The target is the energy transducer TonB from Desulfonema ishimotonii.

Target sequence: MVEAPPSPLESIPSEFGVGDVDQVPEIVKKVEPMYPYRARRRNIHGEVVVRFLVSAAGHVERPSIVEARPGGVFEKSVLQAVRRWRFKPGYFKGKPVPTWVVLPIRFNLNG

Starting nanobody, numbered sequentially like the target: QVQLVESGGGLVQPGRSLRLSCAASGYLLGLYDNAWYRQAPGKQRELVASISWNGGTKYADSVKGRFTISRDNGKNTVYLQMNSLKPEDTAVYYCNVVGFDYWGQGTQVTVSS

Predicted complex (target, then binder):
Amino acid sequence: MVEAPPSPLESIPSEFGVGDVDQVPEIVKKVEPMYPYRARRRNIHGEVVVRFLVSAAGHVERPSIVEARPGGVFEKSVLQAVRRWRFKPGYFKGKPVPTWVVLPIRFNLNG
Amino acid sequence: QVQLVESGGGLVQPGRSLRLSCAASGYLLGLYDNAWYRQAPGKQRELVASISWNGGTKYADSVKGRFTISRDNGKNTVYLQMNSLKPEDTAVYYCNVVGFDYWGQGTQVTVSS
Repeated sequence: MVEAPPSPLESIPSEFGVGDVDQVPEIVKKVEPMYPYRARRRNIHGEVVVRFLVSAAGHVERPSIVEARPGGVFEKSVLQAVRRWRFKPGYFKGKPVPTWVVLPIRFNLNG
Repeated sequence: QVQLVESGGGLVQPGRSLRLSCAASGYLLGLYDNAWYRQAPGKQRELVASISWNGGTKYADSVKGRFTISRDNGKNTVYLQMNSLKPEDTAVYYCNVVGFDYWGQGTQVTVSS
């Protein structure tokens, strides 16, 4: 009978999904994406799905666009905003861990 | 991918309390406005309570003073504390991320003697 030493980091990825952590990242500083001027003038609404890593220090890293509807309108505004967000990091077993986040962001002039 | 799961409903007598929970996967609820809606048989779905991403709350007139919406951002869960329940509160209760068409199956609340 062999007891393996407890070493959860050896069997756990260096980066986590929100479903894998004990506490999800929590927003501390939120910057609203700017509504693009041309889209506002033309009353264009939309939705962008963005993905980024919340680091163990609570910073946004490696943001990328997963989906945008319509394409070519809101993506830059989303990327510029999320880079300025700050989080309390995700936690696994009491330790801060890098956590991937996927979020839809809606652009709607009526709300 | 994105799921909202309501729980905590049940059959209770008038004047009693229930606490509803809404757990999310795939979304960080604290980045959004969150809301509880309810739908009684034969009625349109109506807003019950909402909580903004930064904590501001709003309530339908019919539940003010009796219901409290709250959110635990770290547990990615929104709650509805329902006190002094009345038969008129009988409905299926749904949580929703405001502005998105994401709905769960809801949780039934029945208030009767």

All structures and binding effects described here are predicted by computation, not measured.

## Position 32

Q: What happens with Y to F at position 32 of the nanobody?

A: The variant ranks lower. In CDR1, Y32 rests against target P104 and hydrogen-bonds to its backbone, while the F32 variant has no reliable placement. Phenylalanine lacks only the hydroxyl, so that group probably helps anchor the loop.

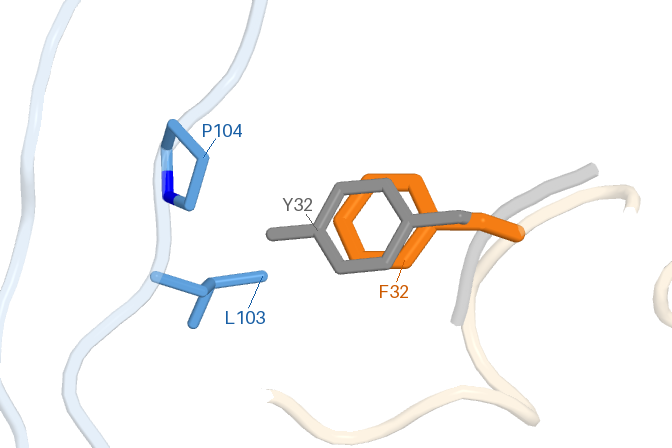
Y to F at position 32 near target L103 and P104, with the old side chain gray, the new one orange and target residues blue. Throughout, dashed lines are the polar contacts of just the one model drawn; some don't hold up in repeat predictions, and the text doesn't count them.

## Positions 27, 30, 32 and 53

Q: How about Y to M at position 27, G to A at 30, Y to F at 32 and W to F at 53?

A: Predicted binding is sharply reduced, and the pose becomes uncertain. In the parent sequence, Y27 and Y32 meet target P104, G30 grazes target I27, and W53 in CDR2 leans on target K30. The missing hydroxyl at 32 may explain part of the loss.

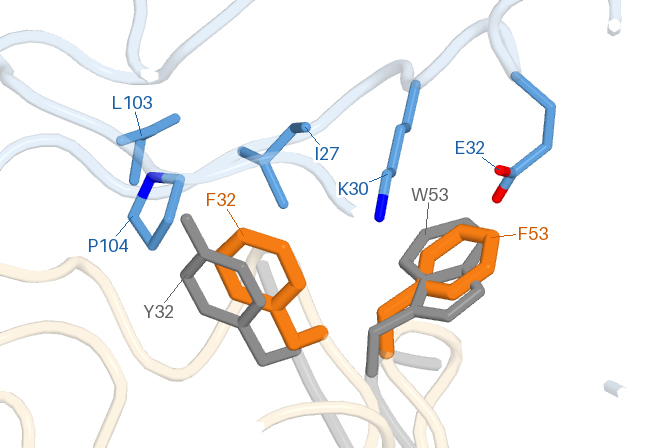
Y to F at 32 and W to F at 53, with target K30, L103 and P104.

## Positions 30, 32, 53 and 99

Q: What follows from G to L at position 30, Y to I at 32, W to Q at 53 and G to W at 99?

A: The calculation strongly disfavors this variant and cannot place it reliably. Two aromatic contacts are replaced and two glycines gain bulk, including G99 in CDR3, which makes a backbone hydrogen bond with target R106. No single cause can be separated out.

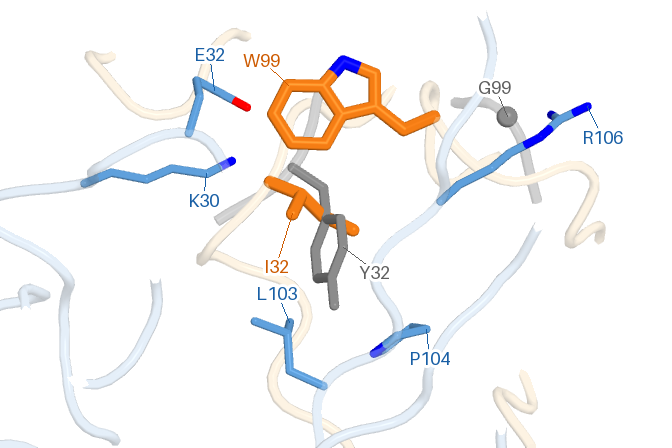
G to W at 99 and Y to I at 32, with target L103, P104 and R106.

## Positions 27, 32, 99 and 100

Q: And Y to K at position 27, Y to F at 32, G to N at 99 and F to I at 100?

A: This is expected to be a much weaker binder, with no dependable pose. Y27, Y32 and F100 all touch target P104 in the parent sequence, so that proline's aromatic surroundings change all at once.

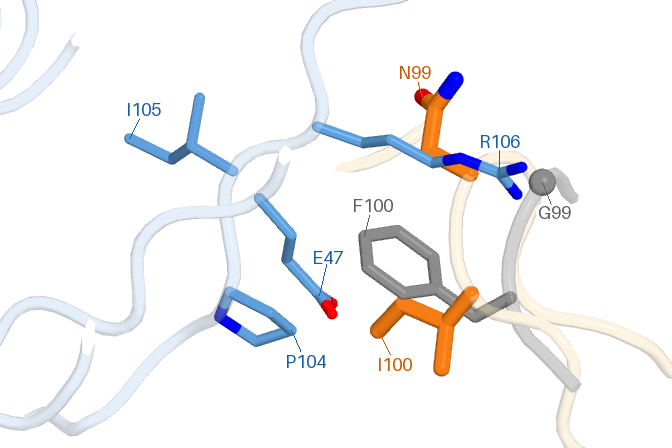
F to I at 100 and G to N at 99, with target P104, I105 and R106.

## Position 100

Q: What does F to Y at position 100 do?

A: Predicted binding is improved, and this becomes the parent sequence. F100 lies against target P104 and R106. Y100 keeps both, adds target I105 and hydrogen-bonds to the R106 backbone, which suggests that a ring with a polar tip suits this spot. Nearby, nanobody Y102 gains contact with target P104 and a hydrogen bond to target E47.

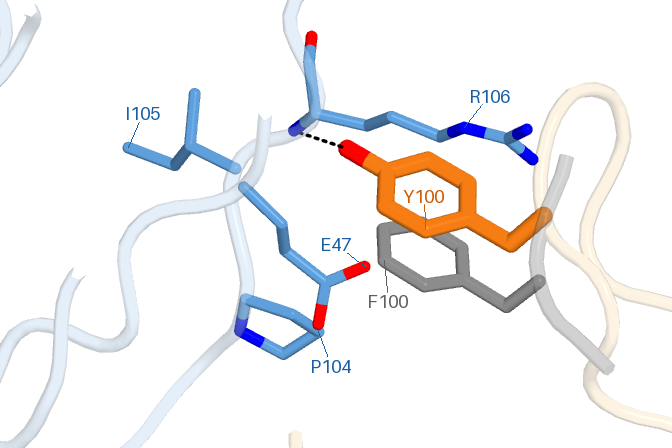
F to Y at 100, with target E47, P104, I105 and R106.

## Position 102

Q: How does Y to W at position 102 fare?

A: Predicted binding is essentially unchanged, so the parent sequence stays. W102 still touches target P104 but loses the hydrogen bond to target E47. New contacts may compensate: nanobody Y27 settles against target V102 and P104, and Y100 hydrogen-bonds to the P104 backbone.

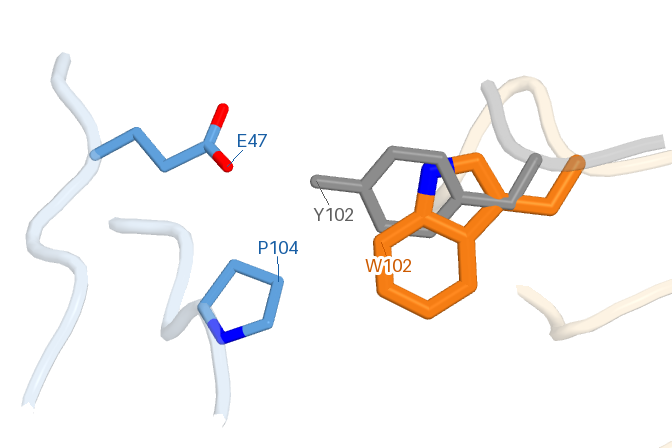
Y to W at 102, with target E47 and P104.

## Positions 26, 27, 32 and 53

Q: What about G to M at position 26, Y to E at 27, Y to L at 32 and W to F at 53?

A: The variant ranks far lower, and its placement is uncertain. Nanobody G26 and Y27 only skim the target, but Y32 touches target L103 and bonds to the P104 backbone. Leucine cannot supply that side-chain bond, one plausible contributor.

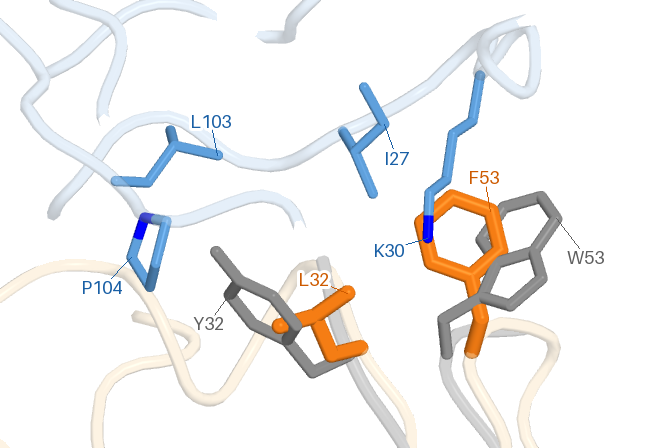
W to F at 53 and Y to L at 32, laid onto the parent pose near target K30, L103 and P104.

## Positions 29, 31, 98 and 102

Q: What comes of L to A at position 29, L to F at 31, V to I at 98 and Y to W at 102?

A: The calculation favors the combination, and all four substitutions enter the parent sequence. Like L31, F31 sits among target I27, K30, W85 and L103 and makes a backbone hydrogen bond with K30, but it trades target F87 for I105. A ring may fill this largely hydrophobic pocket better, though its effect is not isolated.

Nanobody positions 29 and 98 make no lasting target contact before or after. As when tried alone, W102 gives up the bond to target E47, while Y100 gains one to the P104 backbone.

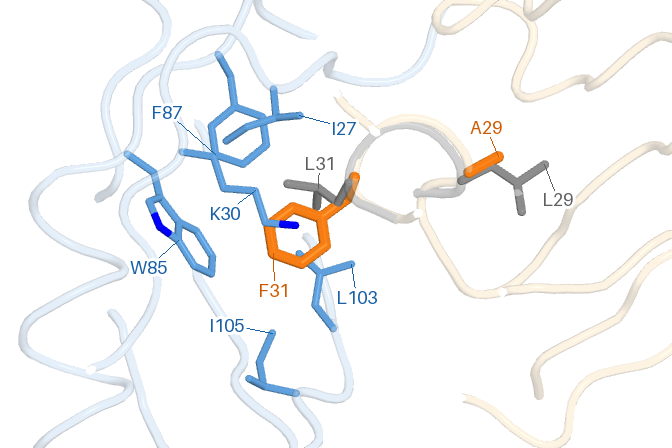
L to F at 31 and L to A at 29, with target I27, K30, W85, F87, L103 and I105.

## Position 28

Q: What is the effect of L to G at position 28?

A: It is predicted to be highly damaging. L28 nestles among target V24, P25, V101 and L103, whereas the glycine variant finds no convincing pose. Removing the side chain probably leaves this hydrophobic patch unfilled and loosens CDR1.

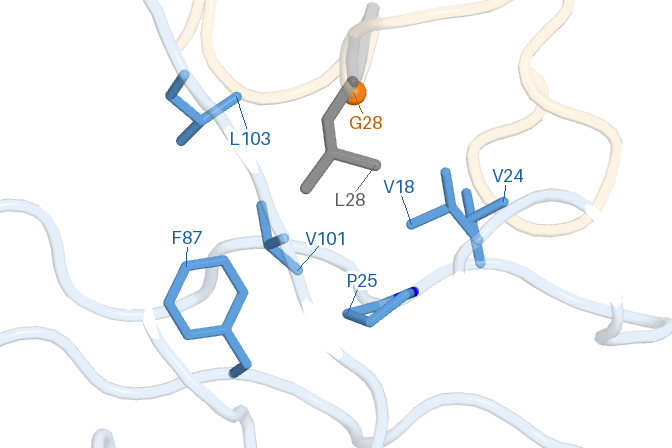
L to G at 28, laid onto the parent pose near target V24, P25, V101 and L103.

## Position 31

Q: How does F to K at position 31 compare?

A: It ranks about the same and is not carried forward. The modelled pose is different, however: K31 leaves the pocket around target I27 and W85 and forms a salt bridge with target E67. The tie therefore does not show that the pocket accepts a charge.

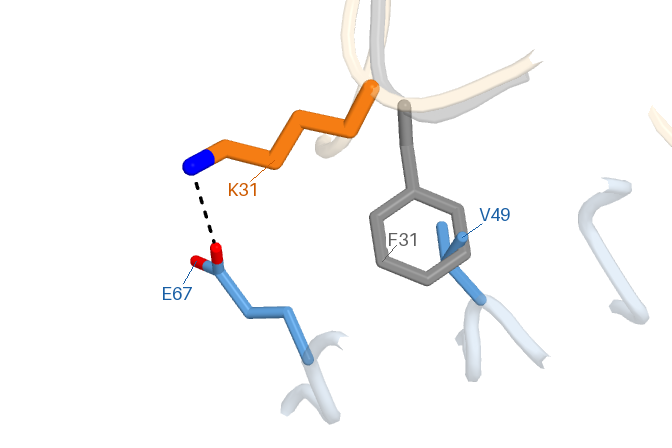
F to K at 31, with the old binder laid onto the new pose near target V49 and E67.

## Positions 27, 30, 32 and 102

Q: What happens with Y to L at position 27, G to L at 30, Y to R at 32 and W to I at 102?

A: Predicted binding is greatly reduced, with no trustworthy pose. Nanobody Y27 and G30 make only glancing contacts, while Y32 and W102 engage target L103 and P104. Losing those two rings could matter, as could added bulk at 30.

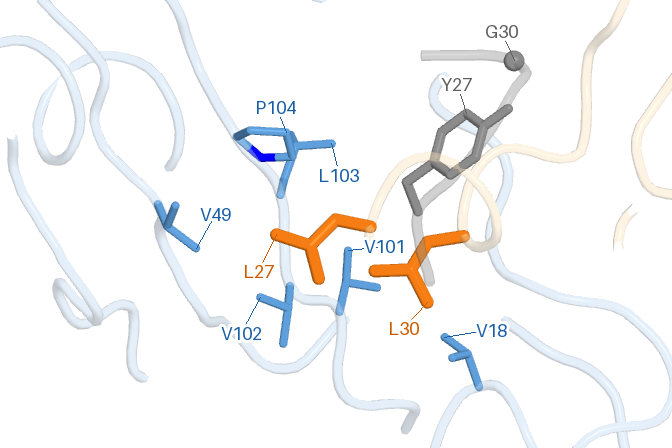
Y to L at 27 and G to L at 30, with target V102, L103 and P104.

## Position 31 again

Q: What about F to E at position 31?

A: The calculation strongly disfavors it and yields no clear pose. Burying a carboxylate where F31 meets target I27, W85, L103 and I105 is probably costly, even with target K30 nearby.

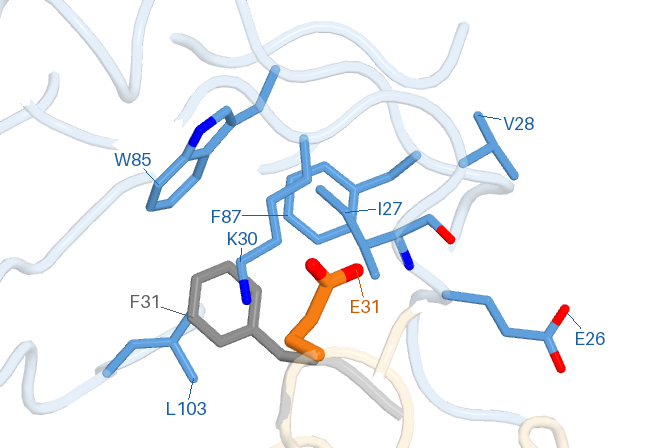
F to E at 31, laid onto the parent pose near target I27, K30, W85 and L103.

## Position 99

Q: What does G to K at position 99 bring?

A: The variant is expected to be a stronger binder and becomes the parent sequence. K99 keeps glycine's backbone hydrogen bond with target R106 and adds no new contact, so the contacts do not explain the gain.

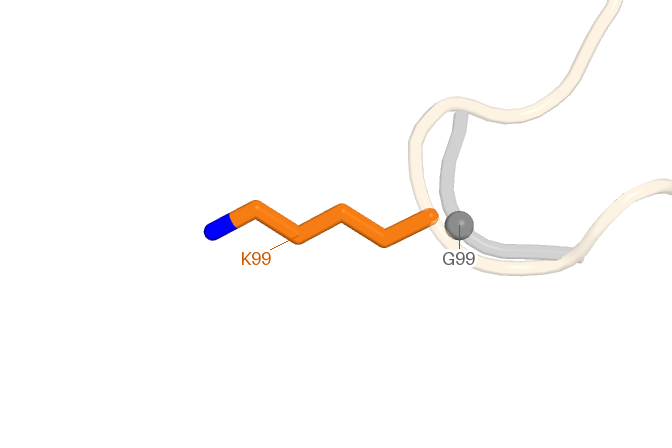
G to K at 99, with no target residue close enough to be drawn.

## Position 30

Q: How does G to L at position 30 fare alone?

A: It ranks far lower and cannot be placed with confidence. G30 only brushes target I27, so little direct contact is at stake. The loop may need glycine's small size or its backbone freedom.

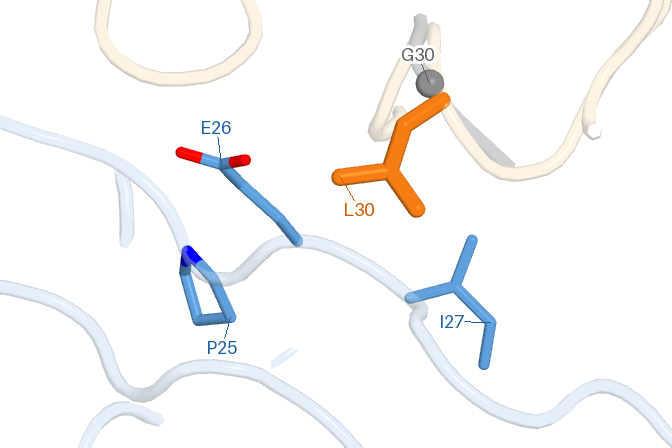
G to L at 30, laid onto the parent pose near target P25, E26 and I27.

## Positions 27, 28, 32 and 100

Q: And Y to F at position 27, L to R at 28, Y to K at 32 and Y to L at 100?

A: Together they are predicted to be severely damaging, and the pose is unresolved. Charges replace L28 and Y32, which both touch target L103, and leucine removes the tyrosine that bonds to the backbone of target R106. Any of these could contribute.

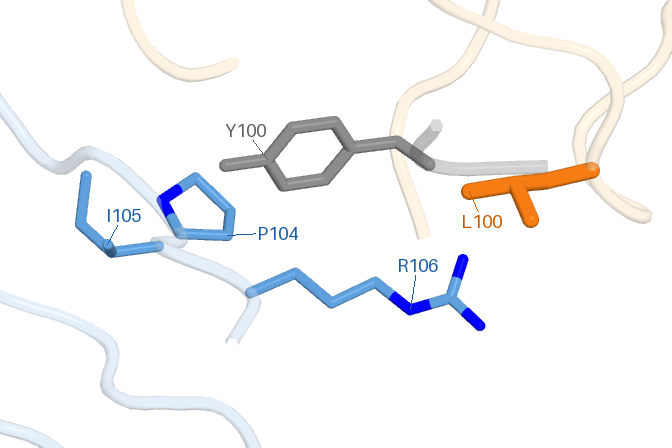
Y to L at 100, laid onto the parent pose near target P104, I105 and R106.

## Position 53

Q: What results from W to Q at position 53?

A: Predicted binding is reduced. W53 lies against target K30, whereas Q53 hydrogen-bonds to it, and nanobody L28 loses touch with target P25. A broad ring against the lysine seems more valuable than the new bond.

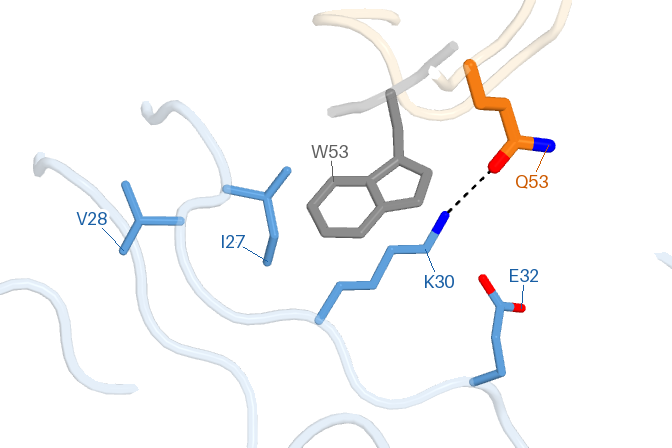
W to Q at 53, with target I27, V28, K30 and E32.

## Another look at position 31

Q: How does F to R at position 31 turn out?

A: This is expected to be a far weaker binder. Arginine's charge is probably a poor match for the hydrophobic pocket beside target K30 that F31 fills. Unlike lysine, it finds no credible alternative pose.

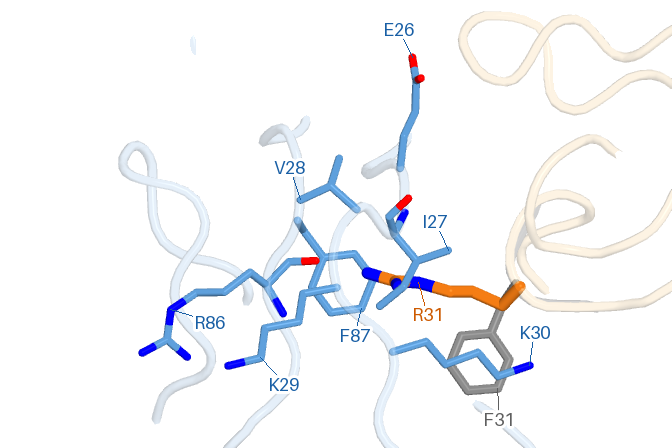
F to R at 31, laid onto the parent pose near target I27, K30 and F87.

## Position 28 again

Q: What about L to I at position 28?

A: The variant ranks lower. I28 keeps target P25, V101 and L103 but loses V24. In the nanobody framework, G74 loses its backbone hydrogen bond with target E26, while N73 gains a hydrogen bond to that residue. Branching closer to the backbone appears to fit less well.

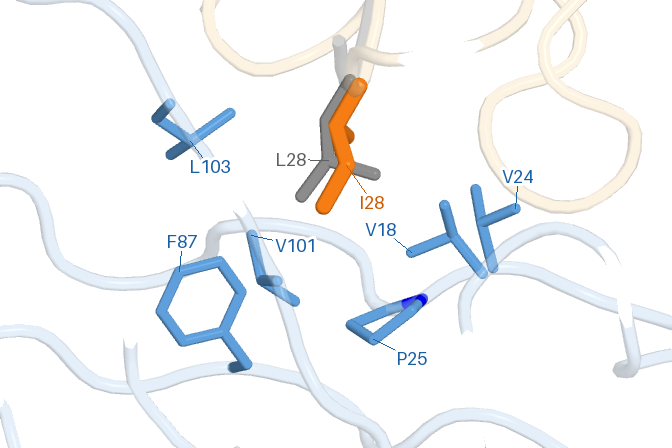
L to I at 28, with target V24, P25, V101 and L103.

## Back to position 31

Q: What does F to I at position 31 do?

A: Predicted binding is sharply reduced, and no dependable pose emerges. Both leucine and phenylalanine occupy the pocket around target I27, W85 and L103, so hydrophobicity alone seems insufficient. Isoleucine's early branch may crowd the loop or limit its reach.

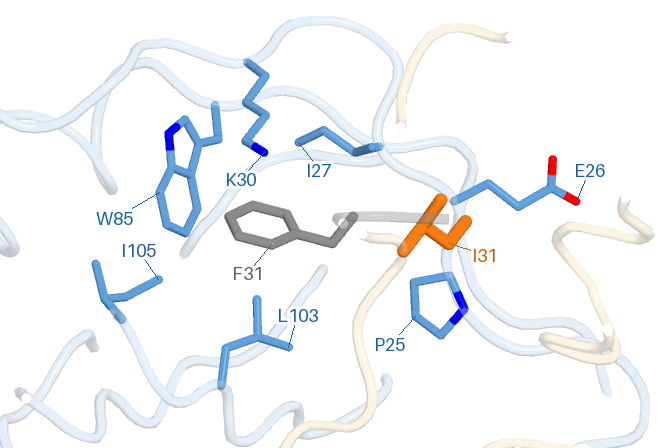
F to I at 31, laid onto the parent pose near target I27, K30, W85, L103 and I105.

## What the predictions favor

The best design overall carries L to A at position 29, L to F at 31, V to I at 98, G to K at 99, F to Y at 100 and Y to W at 102. It ranks far higher than the starting nanobody, and its interface is modelled with confidence.

Final sequence: QVQLVESGGGLVQPGRSLRLSCAASGYLAGFYDNAWYRQAPGKQRELVASISWNGGTKYADSVKGRFTISRDNGKNTVYLQMNSLKPEDTAVYYCNVIKYDWWGQGTQVTVSS

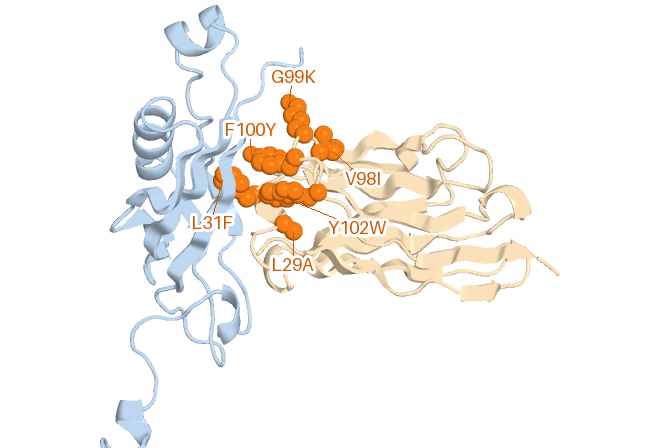
The final complex, with the target pale blue, the nanobody pale orange and side chains that differ from the start as orange spheres.

The predictions favor well-shaped hydrophobic side chains in CDR1: leucine at 28 against target V24, P25, V101 and L103, and phenylalanine or leucine at 31 beside target I27 and W85. Tyrosines at 32 and 100 suit the target strand from L103 to R106, apparently by combining ring contact with hydrogen bonds to its backbone.

Tryptophan is preferred to glutamine at 53, against target K30. Position 102 takes tyrosine or tryptophan, and lysine is favored over glycine at 99 for unclear reasons. Framework residues N73, G74 and N76 meet target V24 and E26, but their replacement is untested.

The calculation argues against leucine in place of G30, glycine at 28, isoleucine at 28 or 31, and loss of the hydroxyl at 32. Charge at 31 is also best avoided, since it is either strongly disfavored or tolerated only in a different pose.